User: The target is a YCII-related domain-containing protein. What site does my 82-residue minibinder sit on?

Target sequence: MTEYLVLLPSPEARYATATDQEKQDLHTAHTEFVQLLAERGHKMTGGAQLTPSPMARVVRGTSLDDVTLTDGPFAESAEQVAGYYLVESDDVEDLARVCGRLLATPFHPAVEIRPTVGM

Starting binder: QSLLDLRLAKRRAKRRLQEIYEGIDEGEAALAFLYGQVLRAIKMAGFNDEVRKELYEKASIFIPITDKQEFKRKLREFIPSV

A model of the two together, with the target as the first chain:
Amino acid sequence: MTEYLVLLPSPEARYATATDQEKQDLHTAHTEFVQLLAERGHKMTGGAQLTPSPMARVVRGTSLDDVTLTDGPFAESAEQVAGYYLVESDDVEDLARVCGRLLATPFHPAVEIRPTVGM
Amino acid sequence: QSLLDLRLAKRRAKRRLQEIYEGIDEGEAALAFLYGQVLRAIKMAGFNDEVRKELYEKASIFIPITDKQEFKRKLREFIPSV
């Protein structure tokens, strides 16, 4: 099996206006995504929701002795990473189809799937 | 793996799982992400592959859960079974 990082960009401004129903529908979509992964033979191995992008810290510099730290996201963007999953899969095309469950919400206009460098 | 290595891995996993359990009510995170954190706690604890796979199988009890309080209750019961 290959390990994939599944990145979840999201429009933070749109989420800030989400109704309680829309938030519940989003949570249901994520629960169903996890269930679909398991049903179709993909193995979830981790995941986390991230805090909003103002809580991010960006580190710049050239060495241990030359580091600066600024608040906010790496790049200004309407879409910021809101969370991620780690998934082991033998079929990335089917994994992409399962990600369609998240795309069926207004809060995940895209999902990025990228293999990790293995051992 | 040595019995000491296994005991240390269990202690690390239980500590991490207890932290997840204690923090559940503070966040608005979807249960899918909490399940992801449970799986990561198992992965990073230092179990050998056989034990890690067995614990992943045990953790599948969280997959059908859609209620936060049921998730919390199951996690409380799961921790001592590690």

Expert: The site combines a helical stretch of the target, including H27, H30, T31, V34, Q35 and A38, with strands carrying E3, L8, M44 to Q49 and G83 to L86. The binder meets it with helices 2 and 3 and the loop before helix 2. All structures and binding changes here are a model's predictions, not observations.

User: What do F33L and I63W do in the first round?

Expert: Binder F33, in helix 2, nestles among target L8, H30, A48, Q49, G83 and Y85. Binder I63, in helix 3, lies against target V34, Q35 and A38. Computed binding goes down sharply, and no reliable complex is predicted. Leucine may underfill the ring's space, or tryptophan may crowd the target helix.

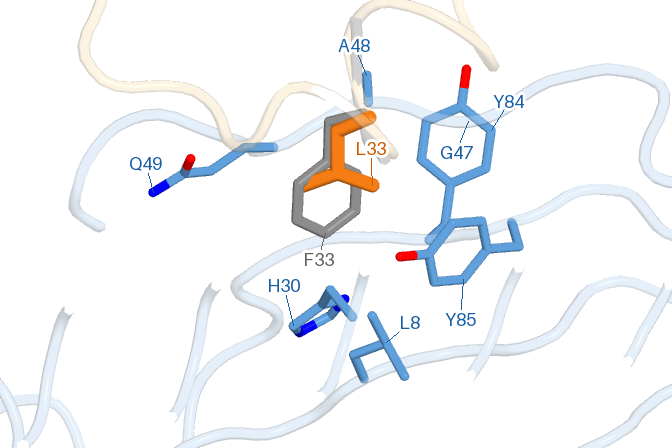
Binder F33L near target L8, H30 and Y85, with the old side chain gray, the new one orange and target residues blue. The close-ups each come from a single predicted structure, whose polar contacts are dashed; the discussion ignores those that don't recur across predictions.

User: What about A30P, A32P and R40G?

Expert: Binder A30 touches target H27, A32 touches target H30 and Y85, and R40 only grazes the strands. Computed binding is essentially unchanged, so the start remains the parent sequence. P30 adds target H30 and P32 adds target T31 and V34, but binder I63 loses its backbone hydrogen bond to target Q35. Gains and losses may cancel.

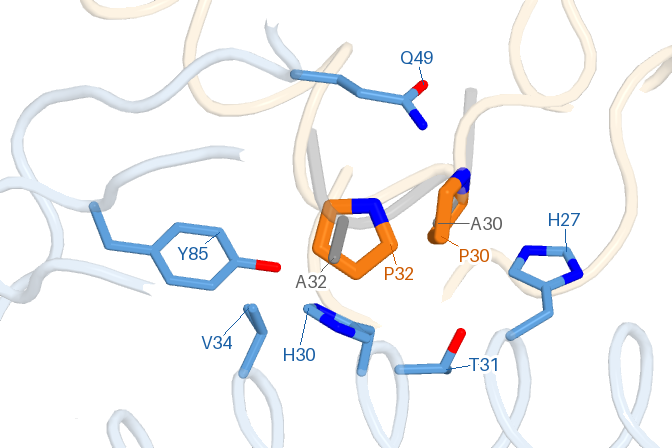
Binder A32P and A30P beside target H27, H30, T31 and V34.

User: And F33Y, G36Q and L39D?

Expert: Along helix 2 from F33's pocket, binder G36 makes a backbone hydrogen bond with target G47, and L39 rests on target M44 and T45. The calculation strongly disfavors the trio and leaves the binder's placement uncertain. Extra bulk at close quarters or a charge replacing a nonpolar contact could each be responsible.

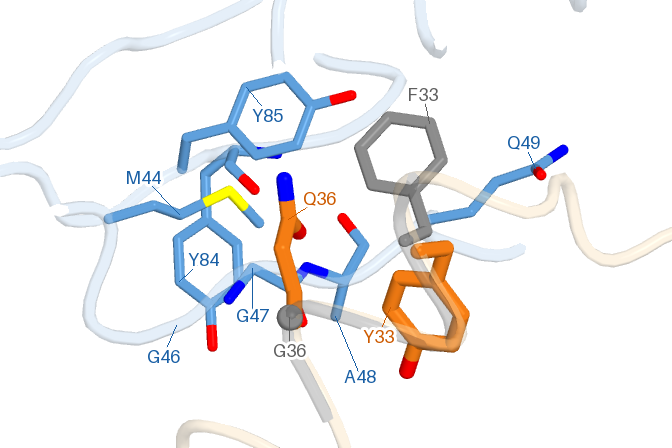
Binder F33Y and G36Q, overlaid on the parent's pose, with target G46, G47 and Y85.

User: How do A30V, A32P and G36A fare?

Expert: The two alanines touch target H27, H30 and Y85 between them, and the glycine bonds to target G47. This variant scores below the parent sequence. A36 now presses on target G46 and G47, and the backbone hydrogen bonds from binder positions 36 and 37 disappear. Even a methyl group may hold helix 2 off the strand, though G36A is not tested alone.

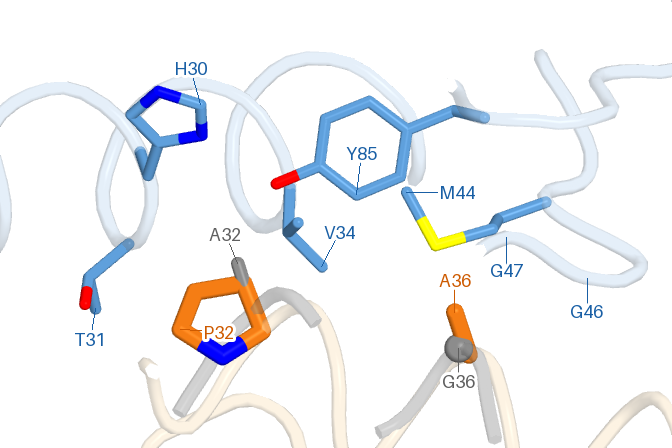
Binder A32P and G36A with target H30, V34, G46 and G47.

User: What happens with A30P and Q37E?

Expert: Binder A30 sits against target H27, while Q37 shares a backbone hydrogen bond with target G47. Computed binding goes up, and this becomes the parent sequence. P30 reaches target H27 and H30, E37 keeps the bond and adds target A48, and binder R40 gains a hydrogen bond to target Y84. Proline may steady the loop, but either substitution could supply the gain.

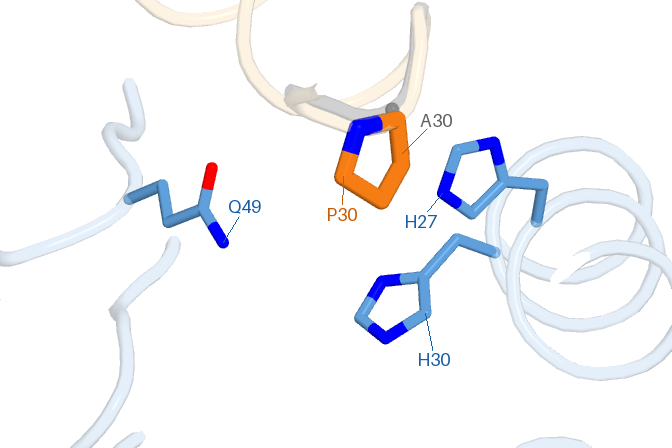
Binder A30P beside target H27, H30 and Q49.

User: What does R40G do alone?

Expert: Binder R40, in helix 2, now touches target G46 and hydrogen-bonds to target Y84. Its replacement is computed to be favorable, so G40 joins the parent sequence. Glycine merely brushes target T45 and G46, so the contacts do not explain the gain. Perhaps confining a long, charged side chain costs more than its hydrogen bond returns.

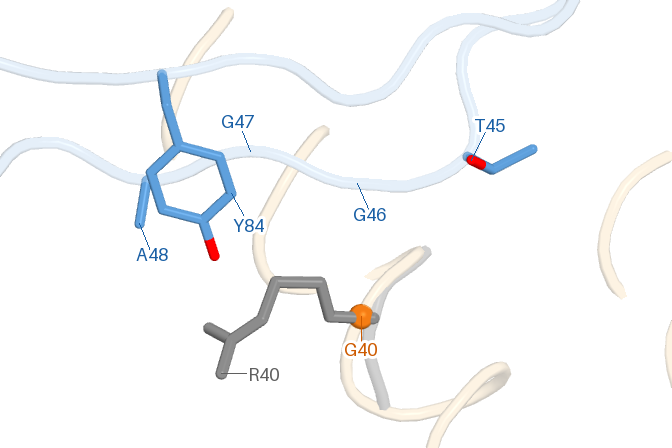
Binder R40G with target T45, G46 and Y84.

User: How about E37D with I63L?

Expert: Binder E37 contacts target G47 and A48, and I63 covers target V34, Q35 and A38. The pair scores far below the parent sequence. D37 keeps the backbone bond but loses target A48, and binder A29 loses target Q49. L63 still touches target V34 and A38, and its backbone bonds to target Q35. Aspartate's shorter reach may matter, but these modest shifts hardly explain so large a drop.

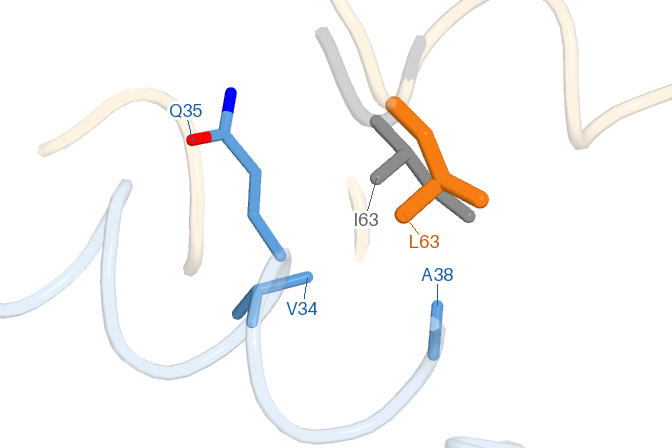
Binder I63L against target V34, Q35 and A38.

User: What comes of A29Q, A32N and Y56L?

Expert: Binder A29 touches target Q49, A32 meets target H30 and Y85, and Y56 in helix 3 leans on target T45. Computed binding goes down steeply, with no dependable pose to inspect. Larger polar groups may not fit where the alanines sit, and losing the tyrosine ring could add to the cost.

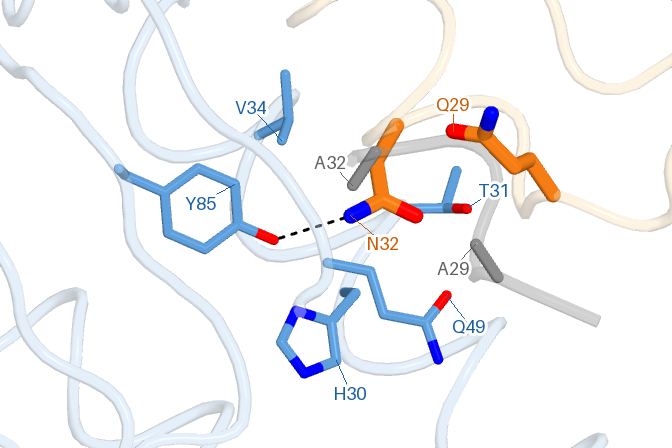
Binder A32N and A29Q near target H30, Q49 and Y85.

User: And a round with D5A, A29G and I63R?

Expert: Binder D5, in helix 1, has no stable target contact. A29 touches target Q49, and I63 touches target V34, Q35 and A38. The calculation favors this set, and all three enter the parent sequence. R63 keeps isoleucine's three partners, G29 makes only glancing contact, A5 still has no partner, and binder A32 gains target V34. Arginine's long stem plausibly preserves the packing while its charge stays solvated, but no single substitution can be credited.

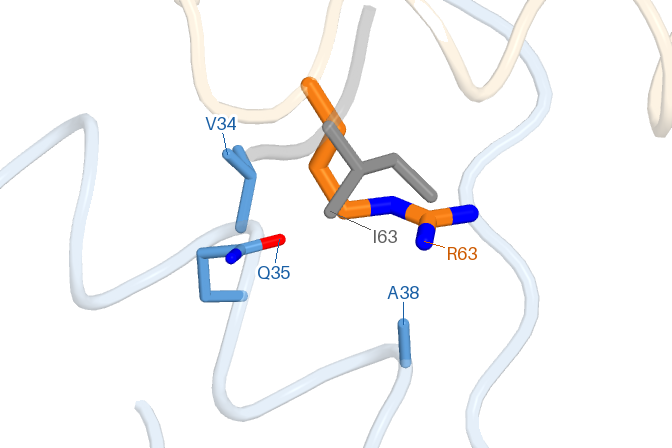
Binder I63R with target V34, Q35 and A38.

User: What do P30N, Y35L and R63H do?

Expert: Binder P30 rests on target H27 and H30, Y35 bridges target V34 and M44, and R63 lies along the target helix. The combination is computed to be unfavorable. L35 retains only target M44, H63 retains only target V34, and binder E28 loses its backbone hydrogen bond to target H27. New contacts appear elsewhere, but apparently do not repay the thinner coverage around target V34.

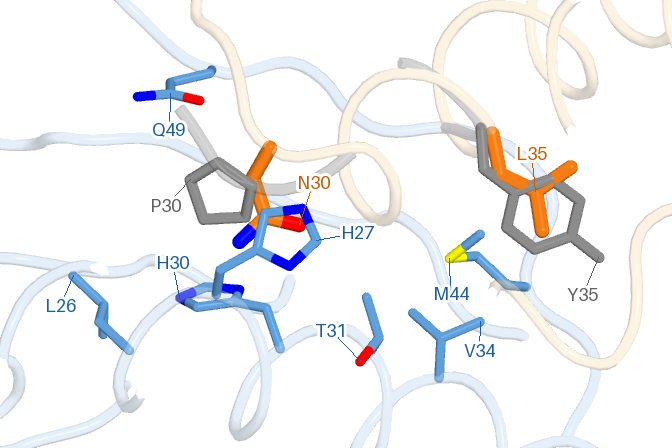
Binder P30N and Y35L with target H27, H30, V34 and M44.

User: What about P30V by itself?

Expert: This replaces the loop proline lying against target H27 and H30. Computed binding goes down. Valine touches both histidines and adds a backbone hydrogen bond to target Q49, yet binder E28 loses its bond to target H27 and binder A32 leaves target V34. Proline's value may lie in shaping the loop.

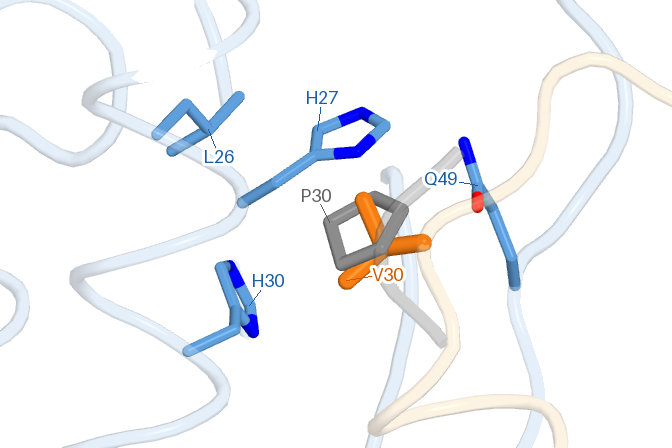
Binder P30V beside target H27, H30 and Q49.

User: How do G29T, P30Q and F33Y compare?

Expert: Binder G29 skims target H27 and Q49, P30 meets the two histidines, and F33 occupies the pocket by target L8 and Y85. The variant scores far below the parent sequence, and the model cannot place it reliably. Both variants carrying F33Y fare badly, suggesting little room for a hydroxyl, although each has other substitutions.

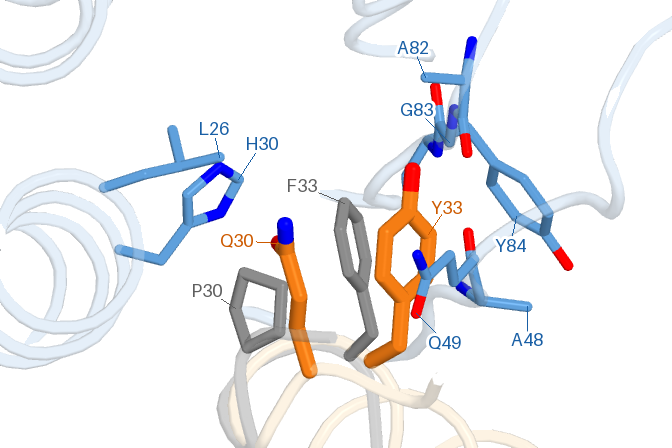
Binder F33Y and P30Q, overlaid on the parent's pose, with target H30, Q49 and G83.

User: And P30S alone?

Expert: Again the outgoing proline touches target H27 and H30. Serine is disfavored by the calculation. It keeps both contacts, while binder A32 loses target V34. Since asparagine, valine and serine all reach the same histidines, proline's restricted backbone is the likelier source of its advantage.

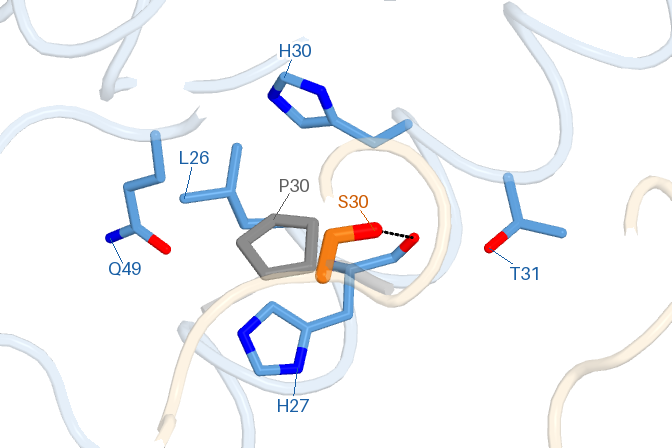
Binder P30S near target H27, H30 and T31.

User: What happens with L39K and R63D?

Expert: Binder L39 lies on target M44 and T45, and R63 on target V34, Q35 and A38. Computed binding goes down. K39 keeps target T45 and hydrogen-bonds to the backbone of target M44, while D63 scarcely reaches the helix. Aspartate is probably too short and polar for that patch, and lysine may sacrifice useful nonpolar contact.

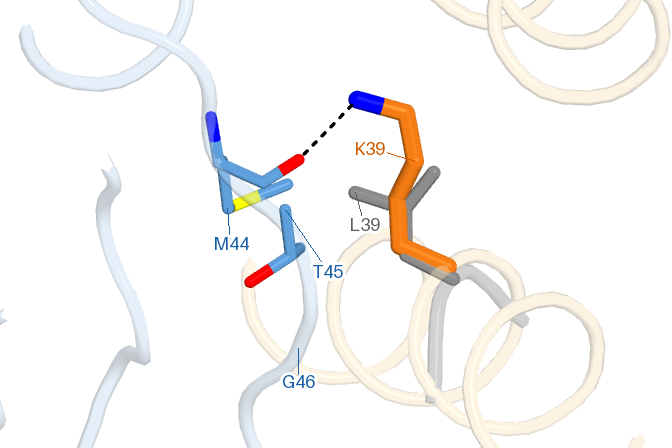
Binder L39K with target M44, T45 and G46.

User: What about F33S, E37F and T66S?

Expert: Binder F33 fills its pocket, E37 sits at target G47 and A48, and loop residue T66 touches target T31. This round is computed to be highly unfavorable, and no trustworthy complex emerges. Serine would leave the pocket largely empty, though a bulky ring at position 37 could also interfere.

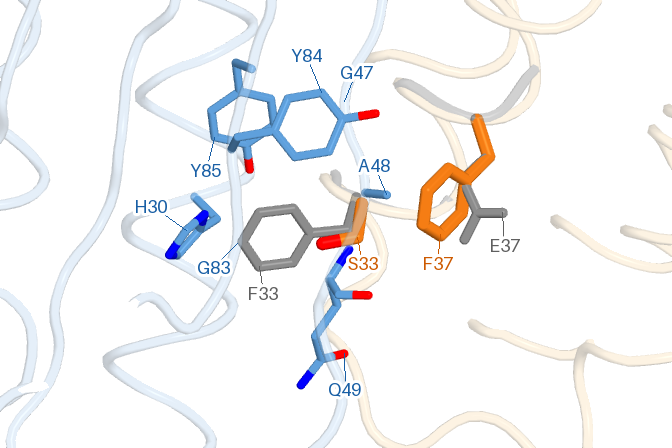
Binder F33S and E37F, overlaid on the parent's pose, with target G47, A48 and Y85.

User: How do G29S, F33I and P64E fare?

Expert: Binder G29 grazes target H27 and Q49, P64 grazes target T31 and Q35, and F33 sits between target H30 and the strands. Computed binding goes down by a wide margin, leaving the new contacts uncertain. Branched isoleucine may be a poor stand-in for a flat ring, and the loop substitutions may contribute.

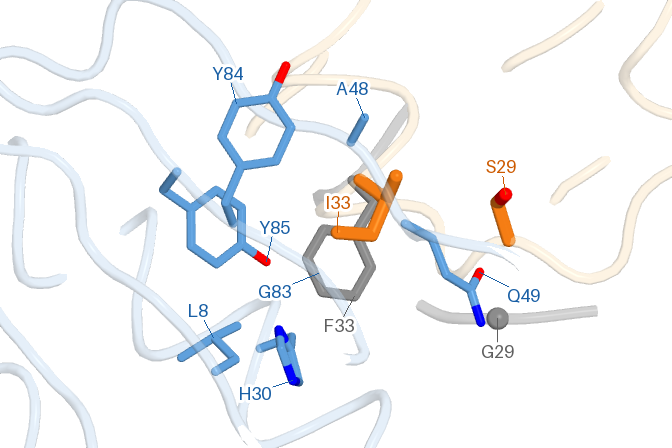
Binder F33I and G29S, overlaid on the parent's pose, with target L8, H30, Q49 and Y85.

User: And F33G with R63K?

Expert: Binder F33 reaches in to target L8, G83 and Y85, while R63 spans target V34, Q35 and A38. The calculation heavily disfavors the pair and settles on no convincing arrangement. Lysine remains long and positive, so removing the ring is the more probable cause.

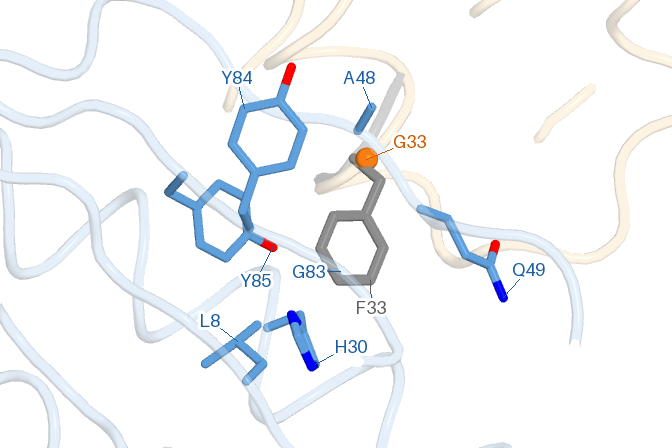
Binder F33G among target L8, H30, G83 and Y85.

User: Which design ranks highest overall?

Expert: The one carrying D5A, A29G, A30P, Q37E, R40G and I63R. It scores far above the start, and its interface is predicted with confidence.

Its sequence: QSLLALRLAKRRAKRRLQEIYEGIDEGEGPLAFLYGEVLGAIKMAGFNDEVRKELYEKASIFRPITDKQEFKRKLREFIPSV

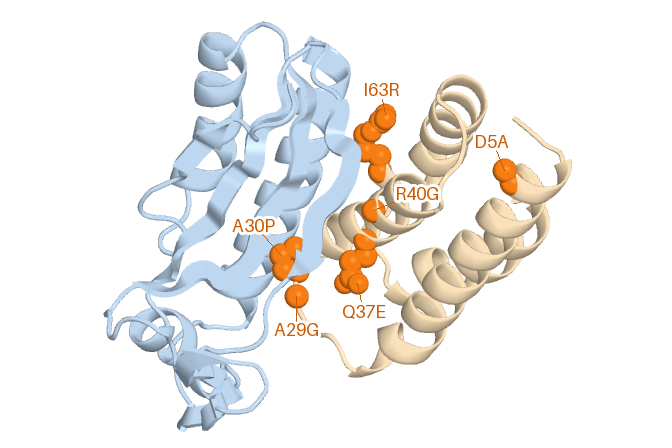
The whole final complex, with the target pale blue, the binder pale orange and side chains that differ from the start as orange spheres.

User: What does this target want from a binder?

Expert: The predictions favor a helix lying close against the target's strands, anchored by binder F33 in the pocket around target L8, H30 and Y85. Every variant replacing that phenylalanine scores far below its parent, though none changes it alone. On the same helix they favor glycine at 36 and glutamate at 37, both bonded through the backbone to target G47, nonpolar leucine at 39, and glycine over arginine at 40. In the preceding loop, they favor proline at 30.

Against the target helix, the favored design uses a small A32, an aromatic Y35 and a long R63. It also keeps binder Y56 on target T45 and a salt bridge from binder K43 to target E3, neither tested in isolation.

The predictions argue against bulk at binder position 36, a looser backbone at 30, charge at 39 and short acidic side chains at 37 or 63. Only the preferences at 30 and 40 rest on single substitutions, and the rest are inferred from combinations.